Nanobody mutations against an SMI1/KNR4 family protein

The target was an SMI1/KNR4 family protein from Komagataeibacter sucrofermentans.

Target sequence: MSGTGSVIELKKFLVENGALFTPASEDDILALERDVNFPVSEDYKFYLKEFGTILFKDRETYGLGVPETYYLNVLHAYQALQRVPEFPGTMLPLAGSGDGAWYLYDNEERKVFSWQIAGIAENIEKSMLDFLQFFLGLA

Starting nanobody, numbered sequentially along the chain: QVQLQESGGGLVQAGGSLRLSCAASGSTFPINAMGWYRQAPGKQREFVAISLEDLRNLAGSVKGRFTISRDNAKNTVYLQMNSLEPEDTAVYYCNVVVHRKSYWGQGTQVTVSA

Computed backbone of the complex, before any changes:
């Protein structure tokens, strides 16, 4: 799938099957960058602006476009995860997995990692778009 | 050495509810995560739910039916199980993570009859 074409196809599939989105503003993203004290990648900004958070069947993603106290707000989730000494603090949470891990996004490597509590984050070699297709079950 | 006390299992009819509890004691470090796994006869242990601070992560098969909550003052995690199905029949194990080490309870049987 091509980049832009793949996003269009993904979004169409999600909308047709009842997904809910909360697209974020540029101001929301600037506030996030200030609060976490590192810039986010263009891929992550695109995810936030196009989707924000995604609610699809039993799947949900962290993001923006929701209040800071909302459980899917990515700053809220990041601050909670930072209280765990093993958490790789330069990554942002994307989703909880169905096996007890968290999927984390590394904005510098532009790759998704899988992180088990008390373990080491492992690169699963997926871009943001590849992850969304994988996590949301387009197969 | 962390010690776990599980309670709340039993026999219930399909559609019913149960609440599991797991209290942790003996930790000299803050408890990072508390959660639940289950193992049905002849199957591998599978993830059910985990609470990491105020974040929650639940298996897809139980989402919407089960709720996990935590009382940090008592170092206790709860699993509220609603709309139980026979497929939920399993031994449920409490899991606690402290300072990079996992601790497991002895398990409590949940049996859901048709």
């Amino acid at each position: 799938m091509s980049g832009t074409g793949s996003v269009i196809e993904l979004k169409k599939f999600l909308v047709e099957n009842g997904a809910l989105f909360t697209p974020a503003s540029e101001d929301d993203i600037l506030a996030l960058e200030r609060d976490v004290n590192f810039p986010v990648s263009e891929d992550y900004k695109f995810y936030l602006k196009e989707f924000g958070t995604i609610l699809f069947k039993d799947r949900e993603t962290y993001g923006l476009g929701v209040p800071e106290t909302y459980y899917l707000n990515v700053l809220h989730a990041y601050q909670a995860l930072q209280r765990v000494p093993e958490f790789p603090g330069t990554m942002l949470p994307l989703a909880g997995s169905g096996d007890g891990a968290w999927y984390l996004y590394d904005n510098e490597e532009r790759k998704v990692f899988s992180w088990q509590i008390a373990g080491i984050a492992e690169n699963i070699e997926k871009s943001m778009l590849d992850f969304l297709q994988f996590f949301l079950g387009l197969a | 050495q962390v010690q776990l006390q599980e309670s709340g299992g039993g026999l219930v009819q399909a559609g019913g509810s149960l609440r599991l509890s797991c209290a942790a004691s003996g930790s000299t470090f803050p408890i990072n995560a508390m959660g639940w796994y289950r193992q049905a006869p002849g199957k591998q242990r599978e993830f059910v739910a985990i609470s990491l601070e105020d974040l929650r992560n639940l298996a897809g098969s139980v989402k919407g039916r089960f709720t996990i909550s935590r009382d940090n003052a008592k170092n206790t995690v709860y699993l509220q199980m609603n709309s139980l199905e026979p497929e939920d029949t399993a031994v449920y194990y409490c899991n606690v993570v402290v300072h990079r080490k996992s601790y497991w309870g002895q398990g409590t049987q949940v049996t859901v009859s048709a």

Every structure and binding outcome here was predicted, and nothing was measured.

The first mutant combined Ile50→Tyr and Leu52→Arg in the nanobody's CDR2, and it ranked far lower than the starting design, which remained the baseline. Both original residues had packed against target Trp102, and Leu52 also met Leu81, Val84, Trp115 and Ile117. The mutant could not be placed reliably. Burying a charge in such a hydrophobic patch was probably costly, although the bulkier tyrosine may have contributed.

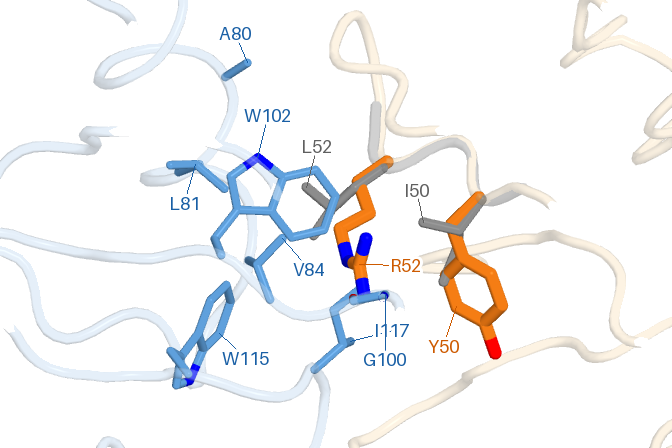
Leu52→Arg and Ile50→Tyr overlaid on the earlier pose near target Leu81, Val84 and Trp102, with old side chains gray, new ones orange and target residues blue. Here and below, any dashes link polar atoms that lie close in one sampled model; the description keeps to bonds found in a majority of the models.

Asn32→Thr, Leu52→Arg, Asn57→Arg and Lys101→His together also came out far behind in the prediction. Again no dependable pose emerged. Binder Asn32 and Lys101 had only grazed the target, whereas Asn57 had packed on target Gly96 and Trp102 and hydrogen-bonded to the Ala101 backbone. The two arginines, replacing well-engaged residues, were the likeliest culprits.

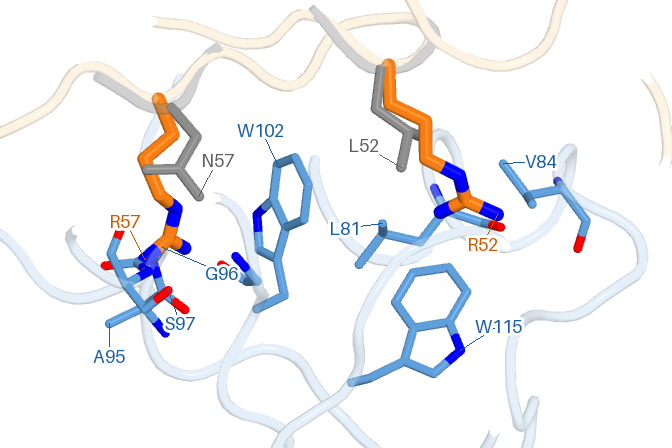
Leu52→Arg and Asn57→Arg overlaid on the earlier pose near target Leu81, Gly96, Ala101 and Trp102.

With Leu58→Tyr in CDR2 and Arg100→Leu in CDR3, the modelled interface improved, and this mutant became the baseline. Arg100 had formed a salt bridge and a backbone hydrogen bond with target Glu86. Leucine gave these up but packed across Pro85, Glu86 and Ala118, while Tyr58 merely brushed target Gly98. Broader nonpolar contact may have outweighed the ion pair, since salt bridges near water often contribute little.

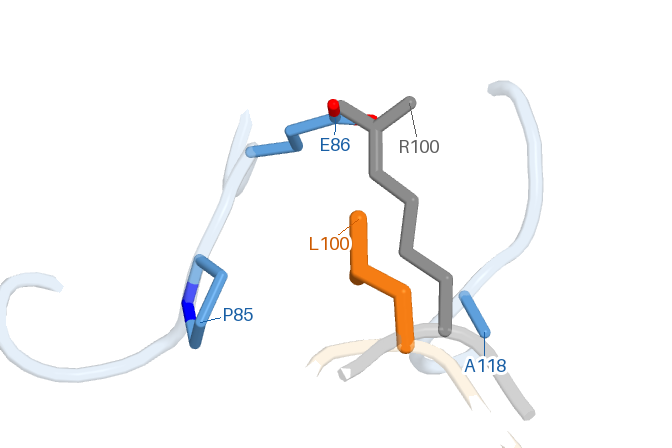
Arg100→Leu beside target Pro85, Glu86 and Ala118.

Leu52→Val with His99→Gly in CDR3 ranked higher still, and both mutations were kept. Valine held on to target Leu81, Trp102 and Ile117 but no longer reached Val84 or Trp115; binder Asn32 now packed on Val84. Gly99 lightly touched target Pro85 and Ala118, where histidine had made no lasting contact. The smaller residues perhaps let the loops settle closer, but their effects could not be separated.

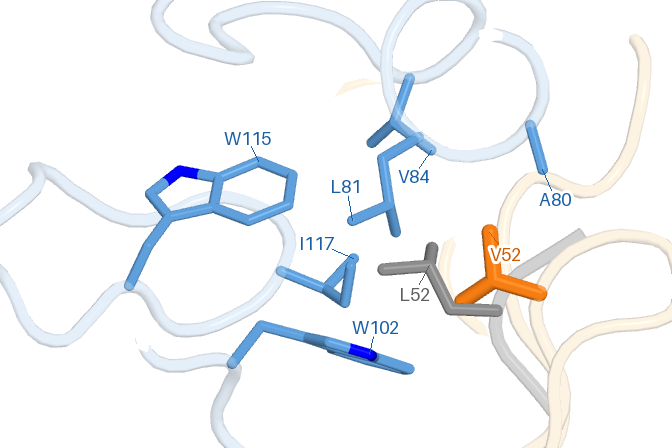
Leu52→Val among target Leu81, Val84, Trp102, Trp115 and Ile117.

The pair Ala33→Gln in CDR1 and Glu53→Met in CDR2 was expected to give a weaker binder and was dropped. Glutamine still packed on target Ile117, and methionine added Arg83 to the existing contact with Ala80. These contacts did not explain the decline, though removing a negative charge near the target's arginine may have mattered.

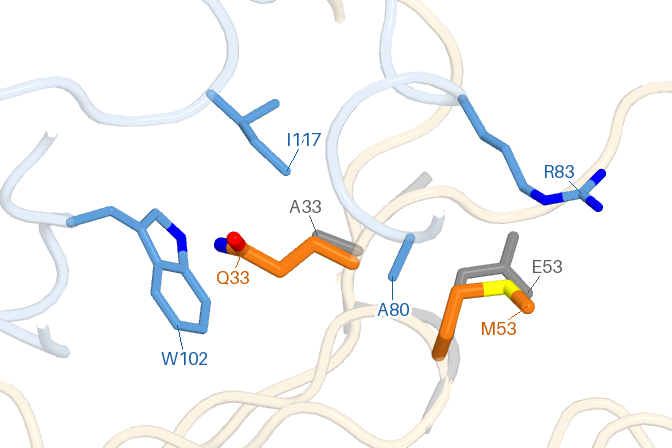
Glu53→Met and Ala33→Gln near target Ala80, Arg83 and Ile117.

After Asn32→Lys and Ile50→Val, the modelled interface deteriorated sharply, so the baseline stood. In CDR1, Asn32 had packed on target Val84 and Pro85, but lysine only skimmed Arg83 and Val84, possibly repelled by the arginine. Val50 still met target Trp102, with one carbon fewer to fill the space.

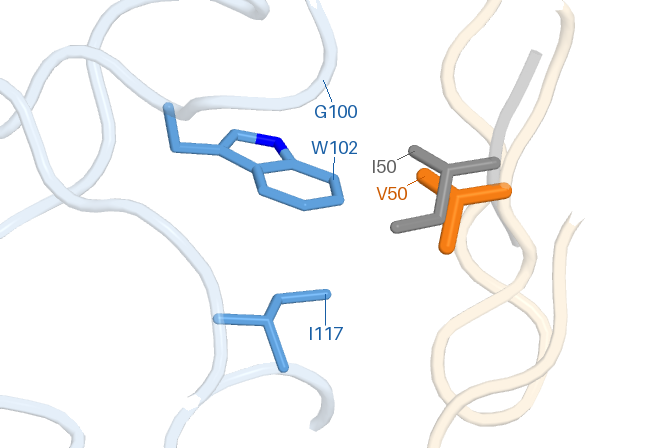
Ile50→Val beside target Gly100, Trp102 and Ile117.

A mutant carrying Pro30→Gly, Asn32→Ser, Arg56→Lys and Asn57→Asp came out ahead in the prediction and became the baseline. Asp57 stayed against target Gly96 but exchanged the Trp102 contact and Ala101 hydrogen bond for hydrogen bonds to the Ser97 and Gly98 backbone. A carboxylate is well suited to accepting such bonds from a loop's NH groups, a plausible though unisolated source of the gain. Binder Gly30 made no steady contact, Ser32 kept target Val84, and Lys56 grazed target Tyr62, which binder Leu55 now packed against.

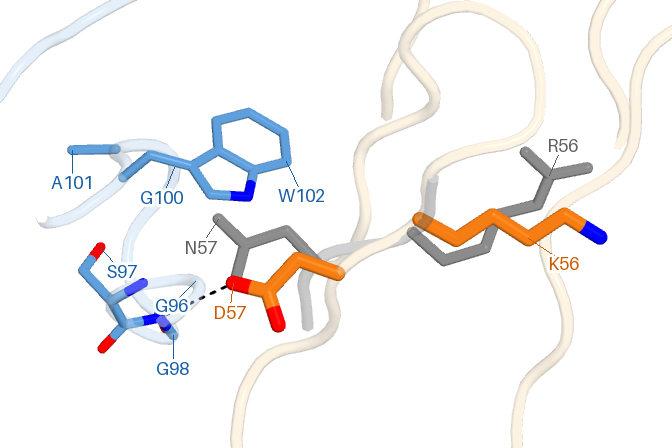
Asn57→Asp and Arg56→Lys near target Gly96, Ser97, Gly98 and Trp102.

Val52→Arg with Asp54→Tyr ranked far lower and was discarded. Val52 had sat against target Leu81, Trp102 and Ile117, and Asp54 had hydrogen-bonded to target His76. As with the earlier Arg52 mutants, no trustworthy pose was found, strengthening the inference that this patch rejected a long, charged side chain.

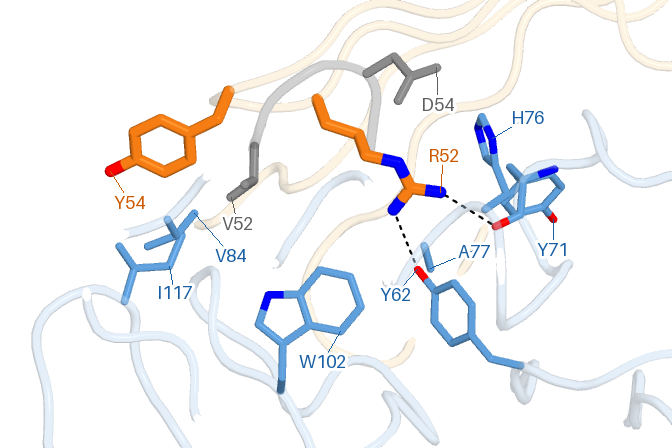
Val52→Arg and Asp54→Tyr near target His76, Trp102 and Ile117.

In CDR3, Val98→Ile and Gly99→Lys left the mutant behind the baseline in the prediction. Neither valine nor isoleucine at binder position 98 engaged the target steadily, and Lys99 lost glycine's faint contact with target Pro85 and Ala118. So small a difference left the cause unclear.

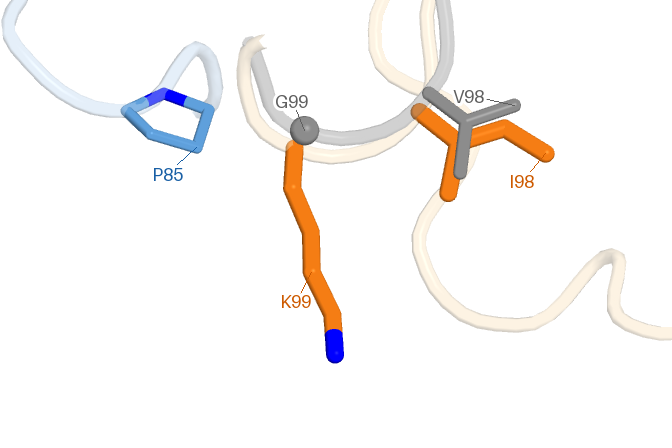
Gly99→Lys and Val98→Ile near target Pro85.

Ala33→Gly with Gly99→Asn ranked about level with the baseline, which was retained. Without its methyl group, binder residue 33 only brushed target Ile117, and Asn99 made no stable contact. Neither alanine's packing nor glycine at position 99 therefore appeared essential.

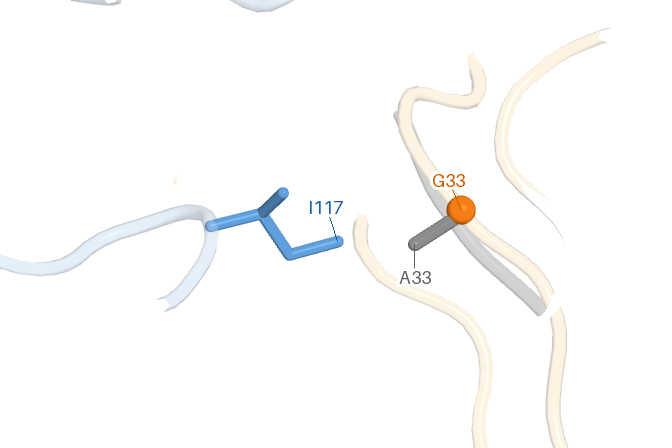
Ala33→Gly beside target Ile117.

Asp54→Tyr and Leu100→Tyr were expected to make a much weaker binder, and neither was adopted. Tyr54 packed on target His76 and Ala80, hydrogen-bonding to the His76 backbone in place of aspartate's bond. Tyr100 lost leucine's contacts with target Pro85 and Glu86 and scarcely reached Ala118. The ring may have fitted that loop poorly, although losing the charge at binder position 54 could also have hurt.

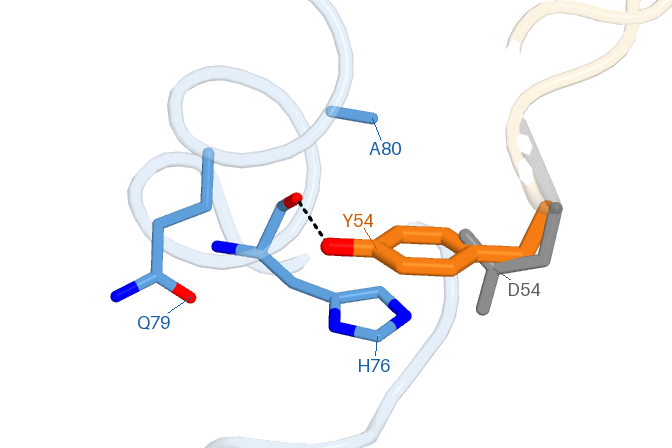
Asp54→Tyr beside target His76, Gln79 and Ala80.

The modelled interface deteriorated greatly with Ser32→Trp, Ala33→Lys, Glu53→Tyr and Leu55→Trp, leaving the baseline in place. Glu53 had formed a salt bridge with target Arg83, and Leu55 had nestled among Tyr62, Ala77, Ala80, Leu81 and Trp102. The nanobody now docked differently, with Trp32 and Lys33 against target Gln82, Tyr53 on Asn37 and Trp55 on Gln79. The enlarged side chains probably no longer fitted the original site.

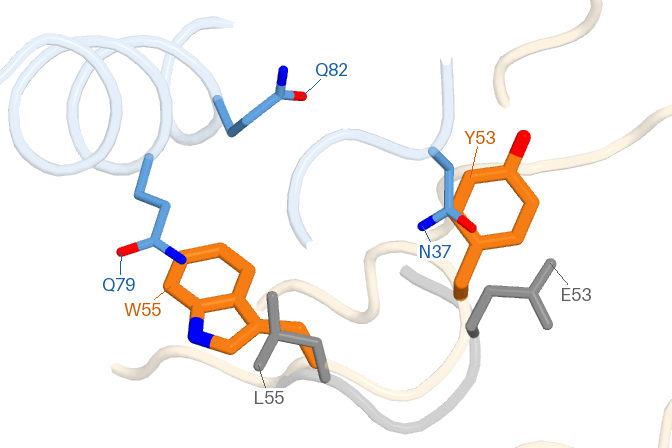
Leu55→Trp and Glu53→Tyr near target Asn37, Gln79 and Gln82, with the old binder overlaid on the new pose.

Leu55→Asp and Tyr58→Glu also ranked far below the baseline and were set aside. The prediction yielded no convincing pose. Tyr58 had only grazed target Gly98, so the likelier problem was the carboxylate at binder position 55, which would have to shed water to enter leucine's largely nonpolar pocket.

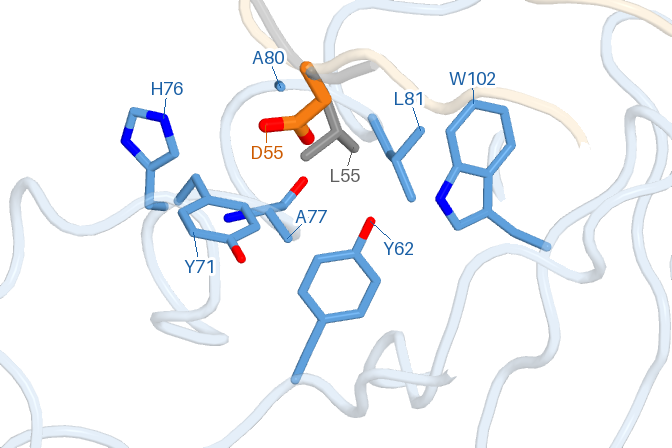
Leu55→Asp overlaid on the earlier pose among target Tyr62, Ala77, Ala80, Leu81 and Trp102.

Ile50→Leu with Glu53→Val came out behind in the prediction, and the baseline held. Leu50 kept target Trp102 and added Gly100, while Val53 still packed on target Ala80 and Arg83 but could not form the salt bridge. Elsewhere, binder Ala33 left target Ile117, and binder Asp57 traded its backbone hydrogen bond with target Ser97 for one with Gly100. Either the lost charge or this rearrangement could have been responsible.

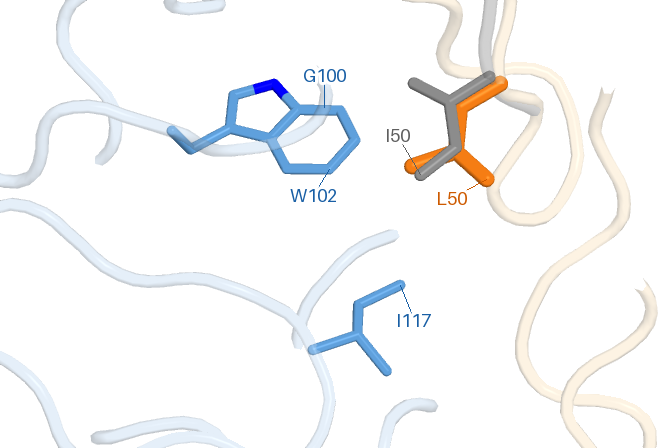
Ile50→Leu beside target Gly100, Trp102 and Ile117.

Ala33→Met, Asp57→Thr, Val97→Trp and Leu100→Lys ranked far lower and were not kept. Thr57 packed on target Trp102 but lacked aspartate's backbone hydrogen bonds. Met33 and Trp97 both met target Ile117, and Lys100 made a salt bridge with target Glu86. Meanwhile, binder Ile50 and Val52 both lost target Trp102, and Val52 also lost Ile117, suggesting that the added bulk pushed the hydrophobic core apart.

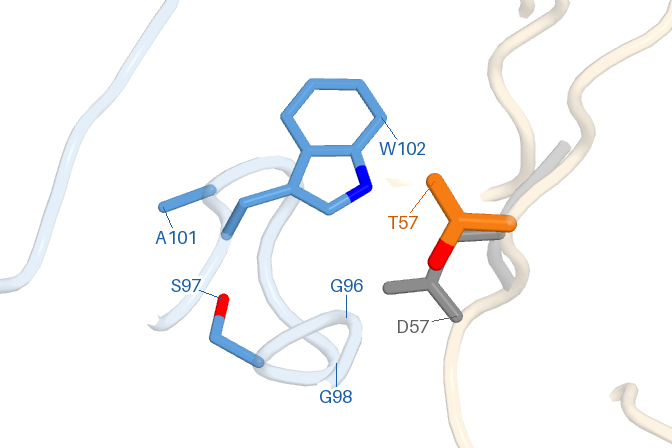
Asp57→Thr near target Gly96, Ser97, Gly98 and Trp102.

The best design overall carried Pro30→Gly, Asn32→Ser, Leu52→Val, Arg56→Lys, Asn57→Asp, Leu58→Tyr, His99→Gly and Arg100→Leu. It ranked far higher than the start, with a confidently predicted interface.

Final sequence: QVQLQESGGGLVQAGGSLRLSCAASGSTFGISAMGWYRQAPGKQREFVAISVEDLKDYAGSVKGRFTISRDNAKNTVYLQMNSLEPEDTAVYYCNVVVGLKSYWGQGTQVTVSA

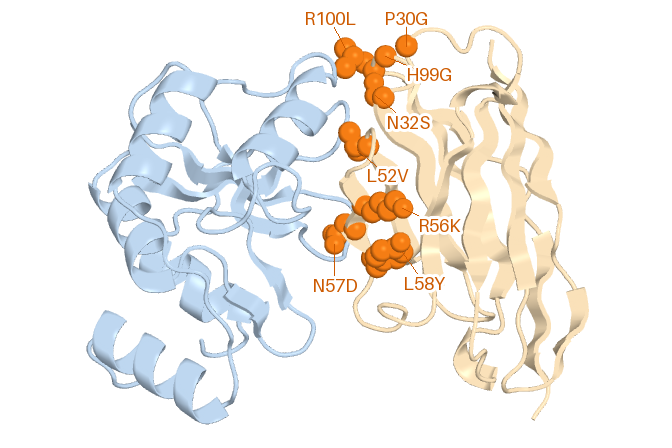
The final complex, with the target pale blue, the binder pale orange and side chains that differ from the start as orange spheres.

The predictions favored moderately sized aliphatic residues at the core: binder Ile50, Val52 and Leu55 over the target patch around Leu81 and Trp102. Binder Ala33 and Val97 flanked target Ile117, Ser32 met target Val84, and Leu100 covered target Pro85, Glu86 and Ala118. Framework Phe47, never mutated, lay on the target's Gly98–Gly100 loop.

Around that core, they favored acidic binder residues: Glu53 paired with target Arg83, Asp54 with target His76, and Asp57 with the target's Ser97 and Gly98 backbone. Framework Lys63, also untested, hydrogen-bonded to the backbone of target Asp58 and formed a salt bridge with Glu60.

The predictions argued against charge at binder positions 52 and 55, large side chains at 32 and 33, and tyrosine at 50, 54 or 100. Because every mutant combined mutations, these preferences remained inferences, best supported where a pattern recurred, as it did for arginine at position 52.